# Fitting an antibody Fv to a helix and loop surface of a PTS IIB subunit

This site posed a problem of mixed chemistry: a binder had to cover exposed aliphatic side chains and a glycine-containing turn while accommodating the charged and hydroxyl groups beside them. The target was the lactose/cellobiose-specific IIB subunit of a phosphotransferase system (PTS) from Bacillota, and the binder was a 236-residue antibody Fv. Every structure and binding outcome here came from computation rather than experiment.

Target sequence: MKKILIACGSGVATSTVANQKISAYLDEHGFAGKYKIEQCQVSEVVEKSGNVDFCVSTTLVSGDVKCPVLAGLPLLTGVGLDKLYASILEEMQK

Starting Fv: VH: EVQLVQSGAEVKKPGESLKISCKGSGYNFANHLMGWVRQMPGKGLEWMGDIYPESGVITYSEKFKVQVTISADKSISTAYLQWSSLKASDTAMYYCARTGYDESGEAIPGIDYWGQGTLVTVSS VL: DIVMTQTPLSLSVTPGQPASISCRSSQSVLNSEGNNLLHWYLQKPGQSPQLLIYKASNRFSGVPDRFSGSGSGTDFTLKISRVEAEDVGVYYCSQGYDPPFTFGQGTKVEIK

Binder residues carry H: for the heavy chain or L: for the light chain, and target residues have no prefix. Numbering is sequential along each chain and follows no antibody scheme.

In the starting model, heavy-chain CDR-H2 lay against T59, L60, L73 and T77, while both chains converged on V79, in the turn from G78 to G80. The light chain also made polar contacts with K21, D82 and Y85. Each candidate was built on, and compared with, the best design so far, called the baseline.

## H:Y52M and L:S32K

The first candidate combined H:Y52M with L:S32K, and predicted affinity worsened greatly. In the baseline, the H:Y52 ring rested on L73 and T77, and L:S32 hydrogen-bonded to D82 through both backbone and side chain. The edited Fv could not be placed reliably on the target, so there were no new contacts to interpret, and neither edit could be singled out.

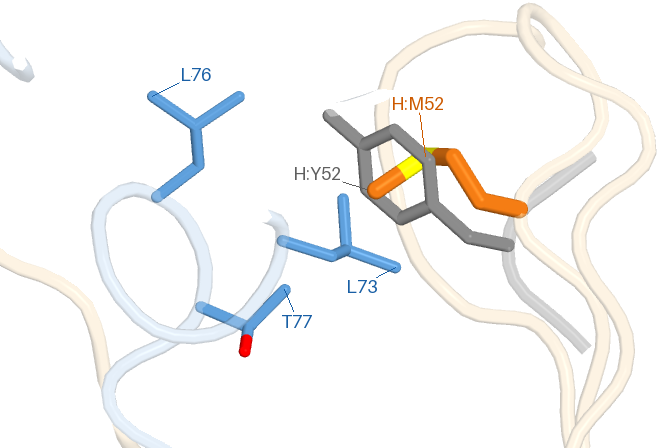
H:Y52M is shown near L73, L76 and T77, with the old side chain gray, the new one orange and target residues blue. Here and below, any dashes link polar atoms that lie close in one sampled model; some don't hold up in repeat predictions, and the text doesn't count them.

## H:E54Y and L:Y97A

The affinity of the H:E54Y and L:Y97A variant was estimated to be far below the baseline's. The new CDR-H2 tyrosine settled against S10, which the glutamate had only grazed. In CDR-L3, however, alanine gave up the hydrogen bond and packing between L:Y97 and D82, and just brushed G80. That loss seemed the likelier cause, though the edits were not separated.

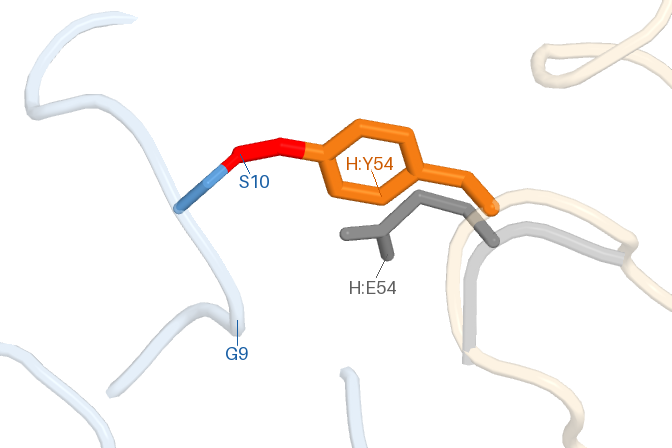
H:E54Y is shown beside target residues G9 and S10.

## H:Y101L and L:L30R

H:Y101L with L:L30R was a probable impairment in the model. H:Y101, in CDR-H3, had hydrogen-bonded to the L76 backbone, whereas leucine found no lasting contact. Position L:30 stayed at the fringe of D82 with either side chain, but nearby L:E33 lost its hydrogen bond to Y85. Either chain could have contributed.

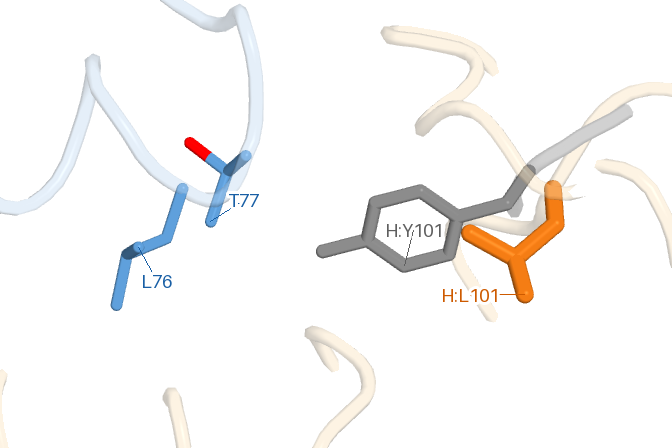
H:Y101L is shown with target residues L76 and T77.

## H:V57I

Per the model, H:V57I probably boosted affinity, and it entered the baseline. The CDR-H2 valine had lain against L60 and L73; isoleucine kept both and also reached T59. An extra carbon on a side chain that remained β-branched plausibly filled spare room between the target's loop and helix.

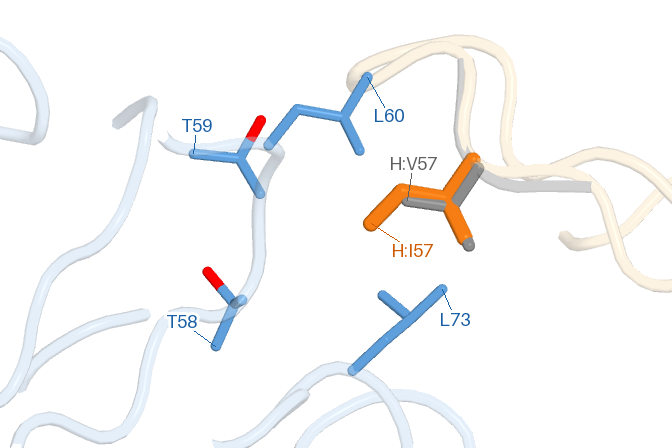
H:V57I is shown among target residues T58, T59, L60 and L73.

## H:Y101M and L:E33R

H:Y101M and L:E33R together were predicted to destabilize the complex severely. L:E33, in CDR-L1, had formed a salt bridge with K21, a hydrogen bond with Y85 and a packing contact with L81. Arginine held none of these, as might be expected of a positive charge brought toward a lysine. Methionine meanwhile lost the bond from H:Y101 to L76, and a new contact between H:Y52 and L76 did not compensate.

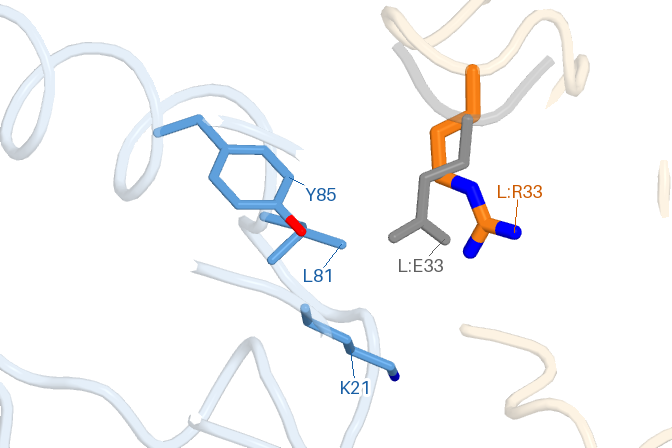
L:E33R is shown with target residues K21, L81 and Y85.

## H:Y101L

With H:Y101L made alone, predicted affinity worsened. The hydrogen bond to the L76 backbone again disappeared, and leucine offered no persistent contact in return. This established a cost for the edit itself, without distinguishing loss of the hydroxyl from loss of the aromatic ring.

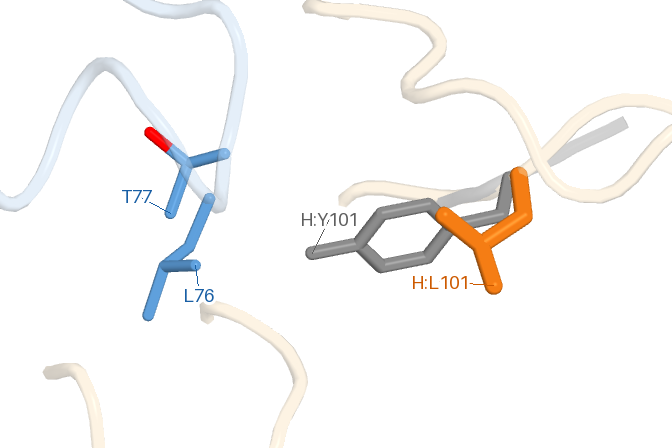
H:Y101L is shown next to L76 and T77 of the target.

## L:L37A

The L:L37A variant's affinity was estimated to be higher than the baseline's, and the edit was carried forward alongside H:V57I. Neither leucine nor alanine at this CDR-L1 position engaged the target consistently, so the contacts did not explain the gain. A smaller side chain may have let neighboring loops settle differently, but that was conjecture.

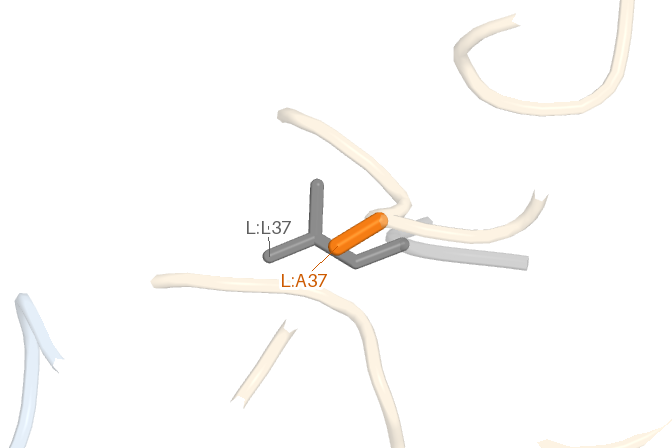
L:L37A is shown with no target residue near enough to be drawn.

## H:L33R

H:L33R was modelled as a probable impairment. In this baseline the CDR-H1 leucine contacted T77. Arginine contacted both T77 and V79, but H:Y101 lost its hydrogen bond to L76. A long, charged side chain may have been costly to bury beside V79, and may also have disturbed CDR-H3.

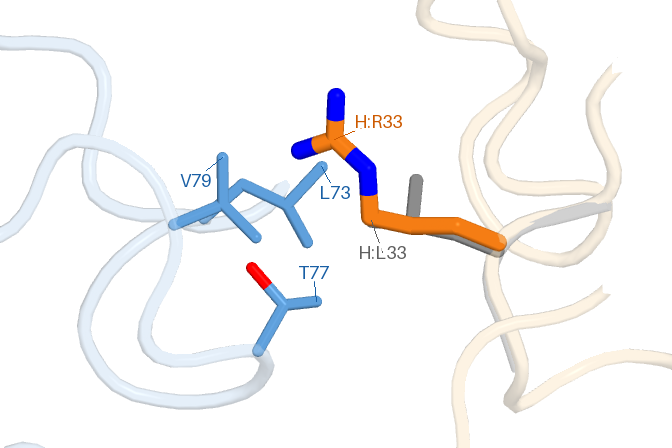
H:L33R is shown with target residues L73, T77 and V79.

## H:Y52D and H:I108P

According to the model, H:Y52D with H:I108P probably lowered affinity by a wide margin. No trustworthy arrangement of the complex emerged. Aspartate put a short, charged group in place of the ring that had covered L73 and T77, while proline constrained the CDR-H3 backbone where H:I108 had only skimmed T77. Either change could have been disruptive.

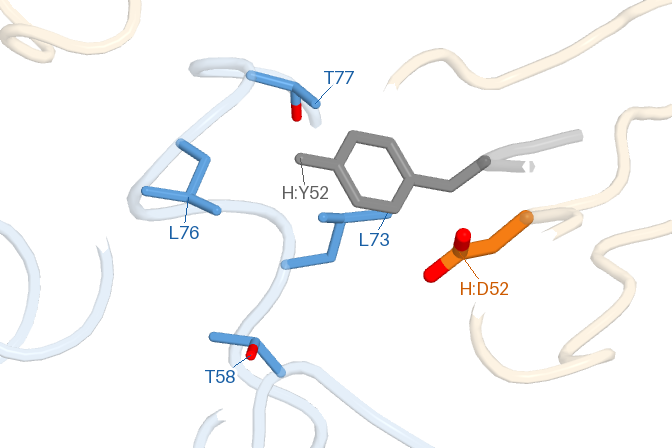
H:Y52D is shown with target residues T58, L73, L76 and T77.

## L:F101L

The computed outcome of L:F101L was an essentially unchanged complex stability, and the baseline stood. The CDR-L3 phenylalanine had pressed against V79, which the smaller leucine scarcely reached. Close contact from this position therefore appeared dispensable, perhaps because other binder residues also surrounded V79.

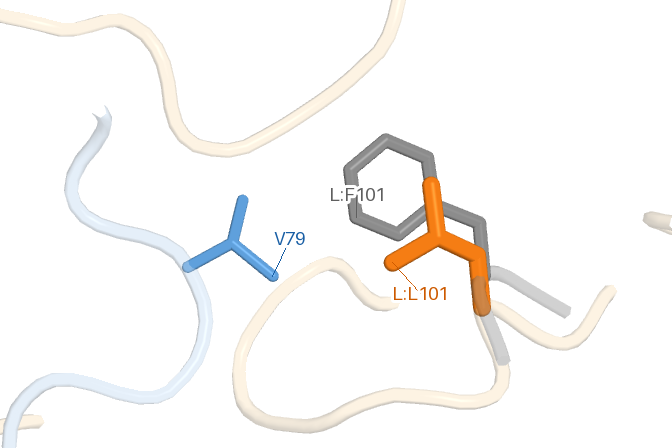
L:F101L is shown beside target residue V79.

## H:N31R

After H:N31R, predicted affinity was roughly maintained, and the edit was not kept. The CDR-H1 asparagine had no regular partner on the target, whereas arginine stretched to T14. The added contact brought no clear benefit, possibly because ordering a flexible side chain cost about as much as it returned.

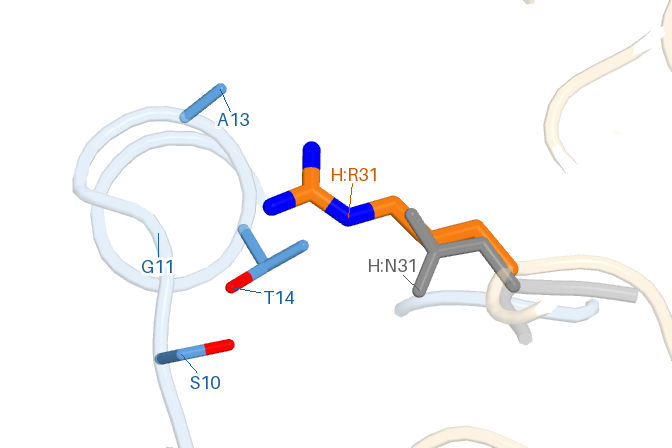
H:N31R is shown near target residues S10, G11, A13 and T14.

## L:S32R

The L:S32R variant's affinity was estimated to be much lower than the baseline's. On contacts alone this was surprising: arginine kept the backbone hydrogen bond to D82, lay against Y25, D82 and Y85, and formed a salt bridge with E28. It did lose the serine's side-chain hydrogen bond to D82. That compact interaction may have been worth more than everything the bulkier residue added.

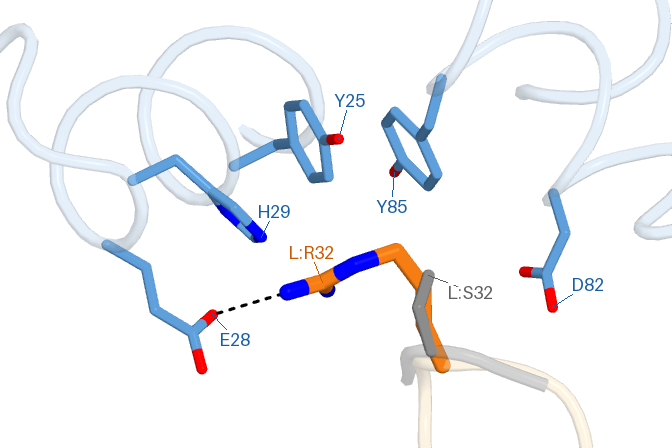
L:S32R is shown among target residues Y25, E28, H29, D82 and Y85.

## H:P109N

H:P109N came out as a probable impairment of predicted binding. The CDR-H3 proline had covered G78 and V79; asparagine retained only G78, and H:A107 lost its contact with T77. Proline probably supplied both a nonpolar face for the turn and a backbone restraint that positioned its neighbors.

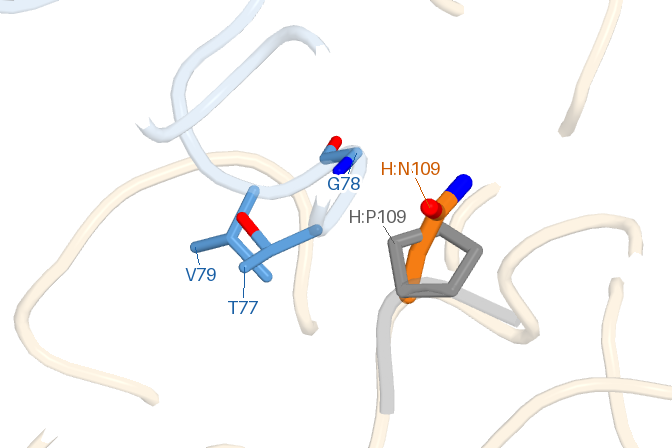
H:P109N is shown with target residues T77, G78 and V79.

## L:Y97R

Per the model, L:Y97R probably lowered affinity. The main-chain hydrogen bond with G80 survived, and a salt bridge to D82 replaced the tyrosine's hydrogen bond and packing there. Elsewhere, H:P109 came away from V79 and L:D98 lost its packing against K83. Complementary charge apparently could not replace the fit of the ring.

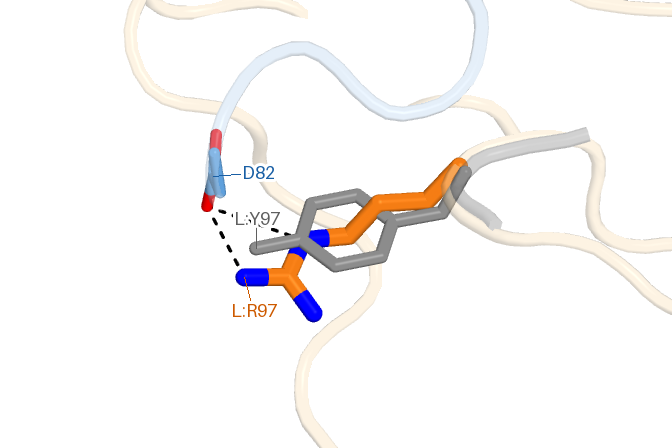
L:Y97R is shown beside target residue D82.

## L:F101Y

L:F101Y was predicted to destabilize the complex. Tyrosine sat against V79 just as phenylalanine had, so the contacts gave no explanation. Since leucine had been tolerated, one reasonable inference was that this position accepted a smaller nonpolar group but lacked the room or a partner for a hydroxyl.

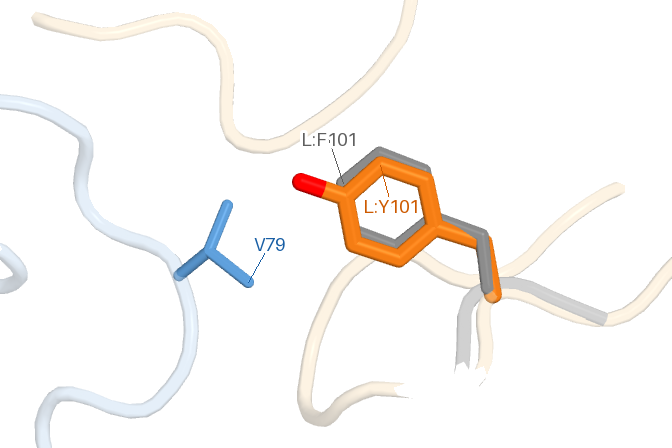
L:F101Y is shown next to target residue V79.

## H:S55D and L:S32G

With H:S55D and L:S32G, predicted affinity worsened sharply. Aspartate kept the serine's contact with T59 and added a hydrogen bond to it, yet the rest of CDR-H2 loosened: H:Y52 lost T77, and H:I57 lost T59 and L73. In the light chain, glycine preserved the backbone bond to D82 but had no hydroxyl to offer it. The damage could not be apportioned between the edits.

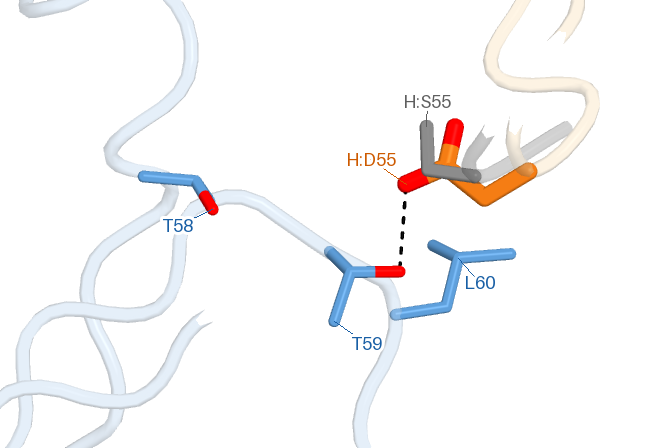
H:S55D is shown with target residues T58, T59 and L60.

## H:Y101F

The H:Y101F variant's affinity was estimated to be close to the baseline's, and tyrosine was retained. Phenylalanine lost the hydrogen bond to L76 and made only glancing contact there. Set against the poorer result with leucine, this suggested that the aromatic ring mattered more than the hydrogen bond, perhaps by supporting the shape of CDR-H3.

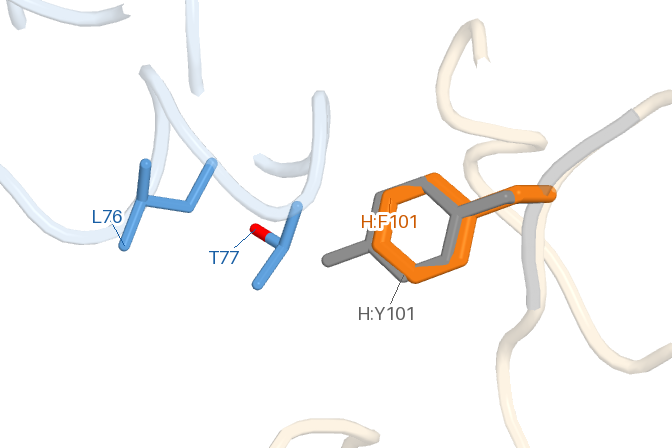
H:Y101F is shown near target residues L76 and T77.

## H:T99N and L:F101L

H:T99N with L:F101L was a probable improvement in the model, and both edits were adopted. In CDR-H3, a marginal contact from H:T99 to T77 gave way to an equally marginal one from asparagine to V79. Leucine at L:101 again drew back from V79, and H:P109 lost its packing there too, so the contacts did not account for the gain. Because L:F101L alone had been neutral on the same baseline, the result pointed to H:T99N, acting either independently or together with the leucine.

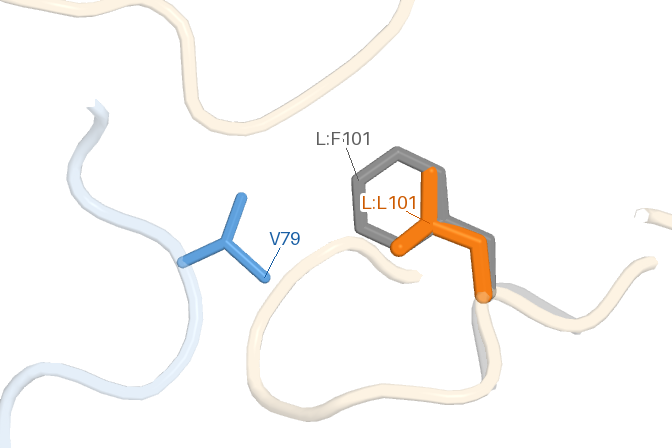
L:F101L is shown with V79 of the target.

## The design with H:V57I, H:T99N, L:L37A and L:F101L

That last candidate was the best of the run. It was predicted to bind far better than the starting Fv, and its interface was modelled with confidence.

Final Fv: VH: EVQLVQSGAEVKKPGESLKISCKGSGYNFANHLMGWVRQMPGKGLEWMGDIYPESGIITYSEKFKVQVTISADKSISTAYLQWSSLKASDTAMYYCARNGYDESGEAIPGIDYWGQGTLVTVSS VL: DIVMTQTPLSLSVTPGQPASISCRSSQSVLNSEGNNALHWYLQKPGQSPQLLIYKASNRFSGVPDRFSGSGSGTDFTLKISRVEAEDVGVYYCSQGYDPPLTFGQGTKVEIK

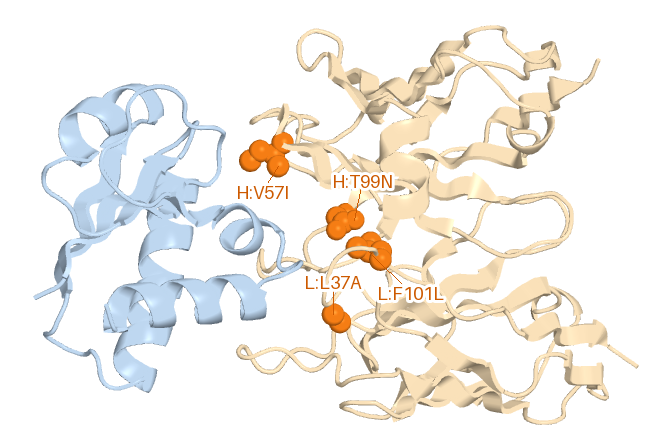
The whole final complex is shown with the target pale blue, the binder pale orange and the side chains that differ from the start as orange spheres.

## What this target wants from a binder

Over T59, L60, L73 and T77, the predictions favored largely nonpolar cover: isoleucine over valine at H:57, and leucine over arginine at H:33. H:Y52 belonged to the same patch, although it was only ever replaced alongside another edit. Along L76 to V79, they favored an aromatic ring at H:101, with the hydroxyl optional, proline at H:109, and phenylalanine or leucine rather than tyrosine at L:101. The unedited L:P99 still lay against V79 in the final model.

On the polar side, the models preferred serine at L:32 and tyrosine at L:97, both hydrogen-bonded to D82. Glutamate at L:33 suited K21 and Y85, though its only replacement came in a pair. The final model also had salt bridges from H:E106 to K21 and from L:D98 to K83, and a hydrogen bond from H:E54 to S10, none of them tested in isolation.

The predictions argued against trading these fitted side chains for long, charged ones, since arginine did not help in any candidate, even when it added contacts or a salt bridge. They favored keeping the D82 hydrogen bonds, extending existing nonpolar packing modestly, and exploring positions with little or no direct contact, such as L:37 and H:99.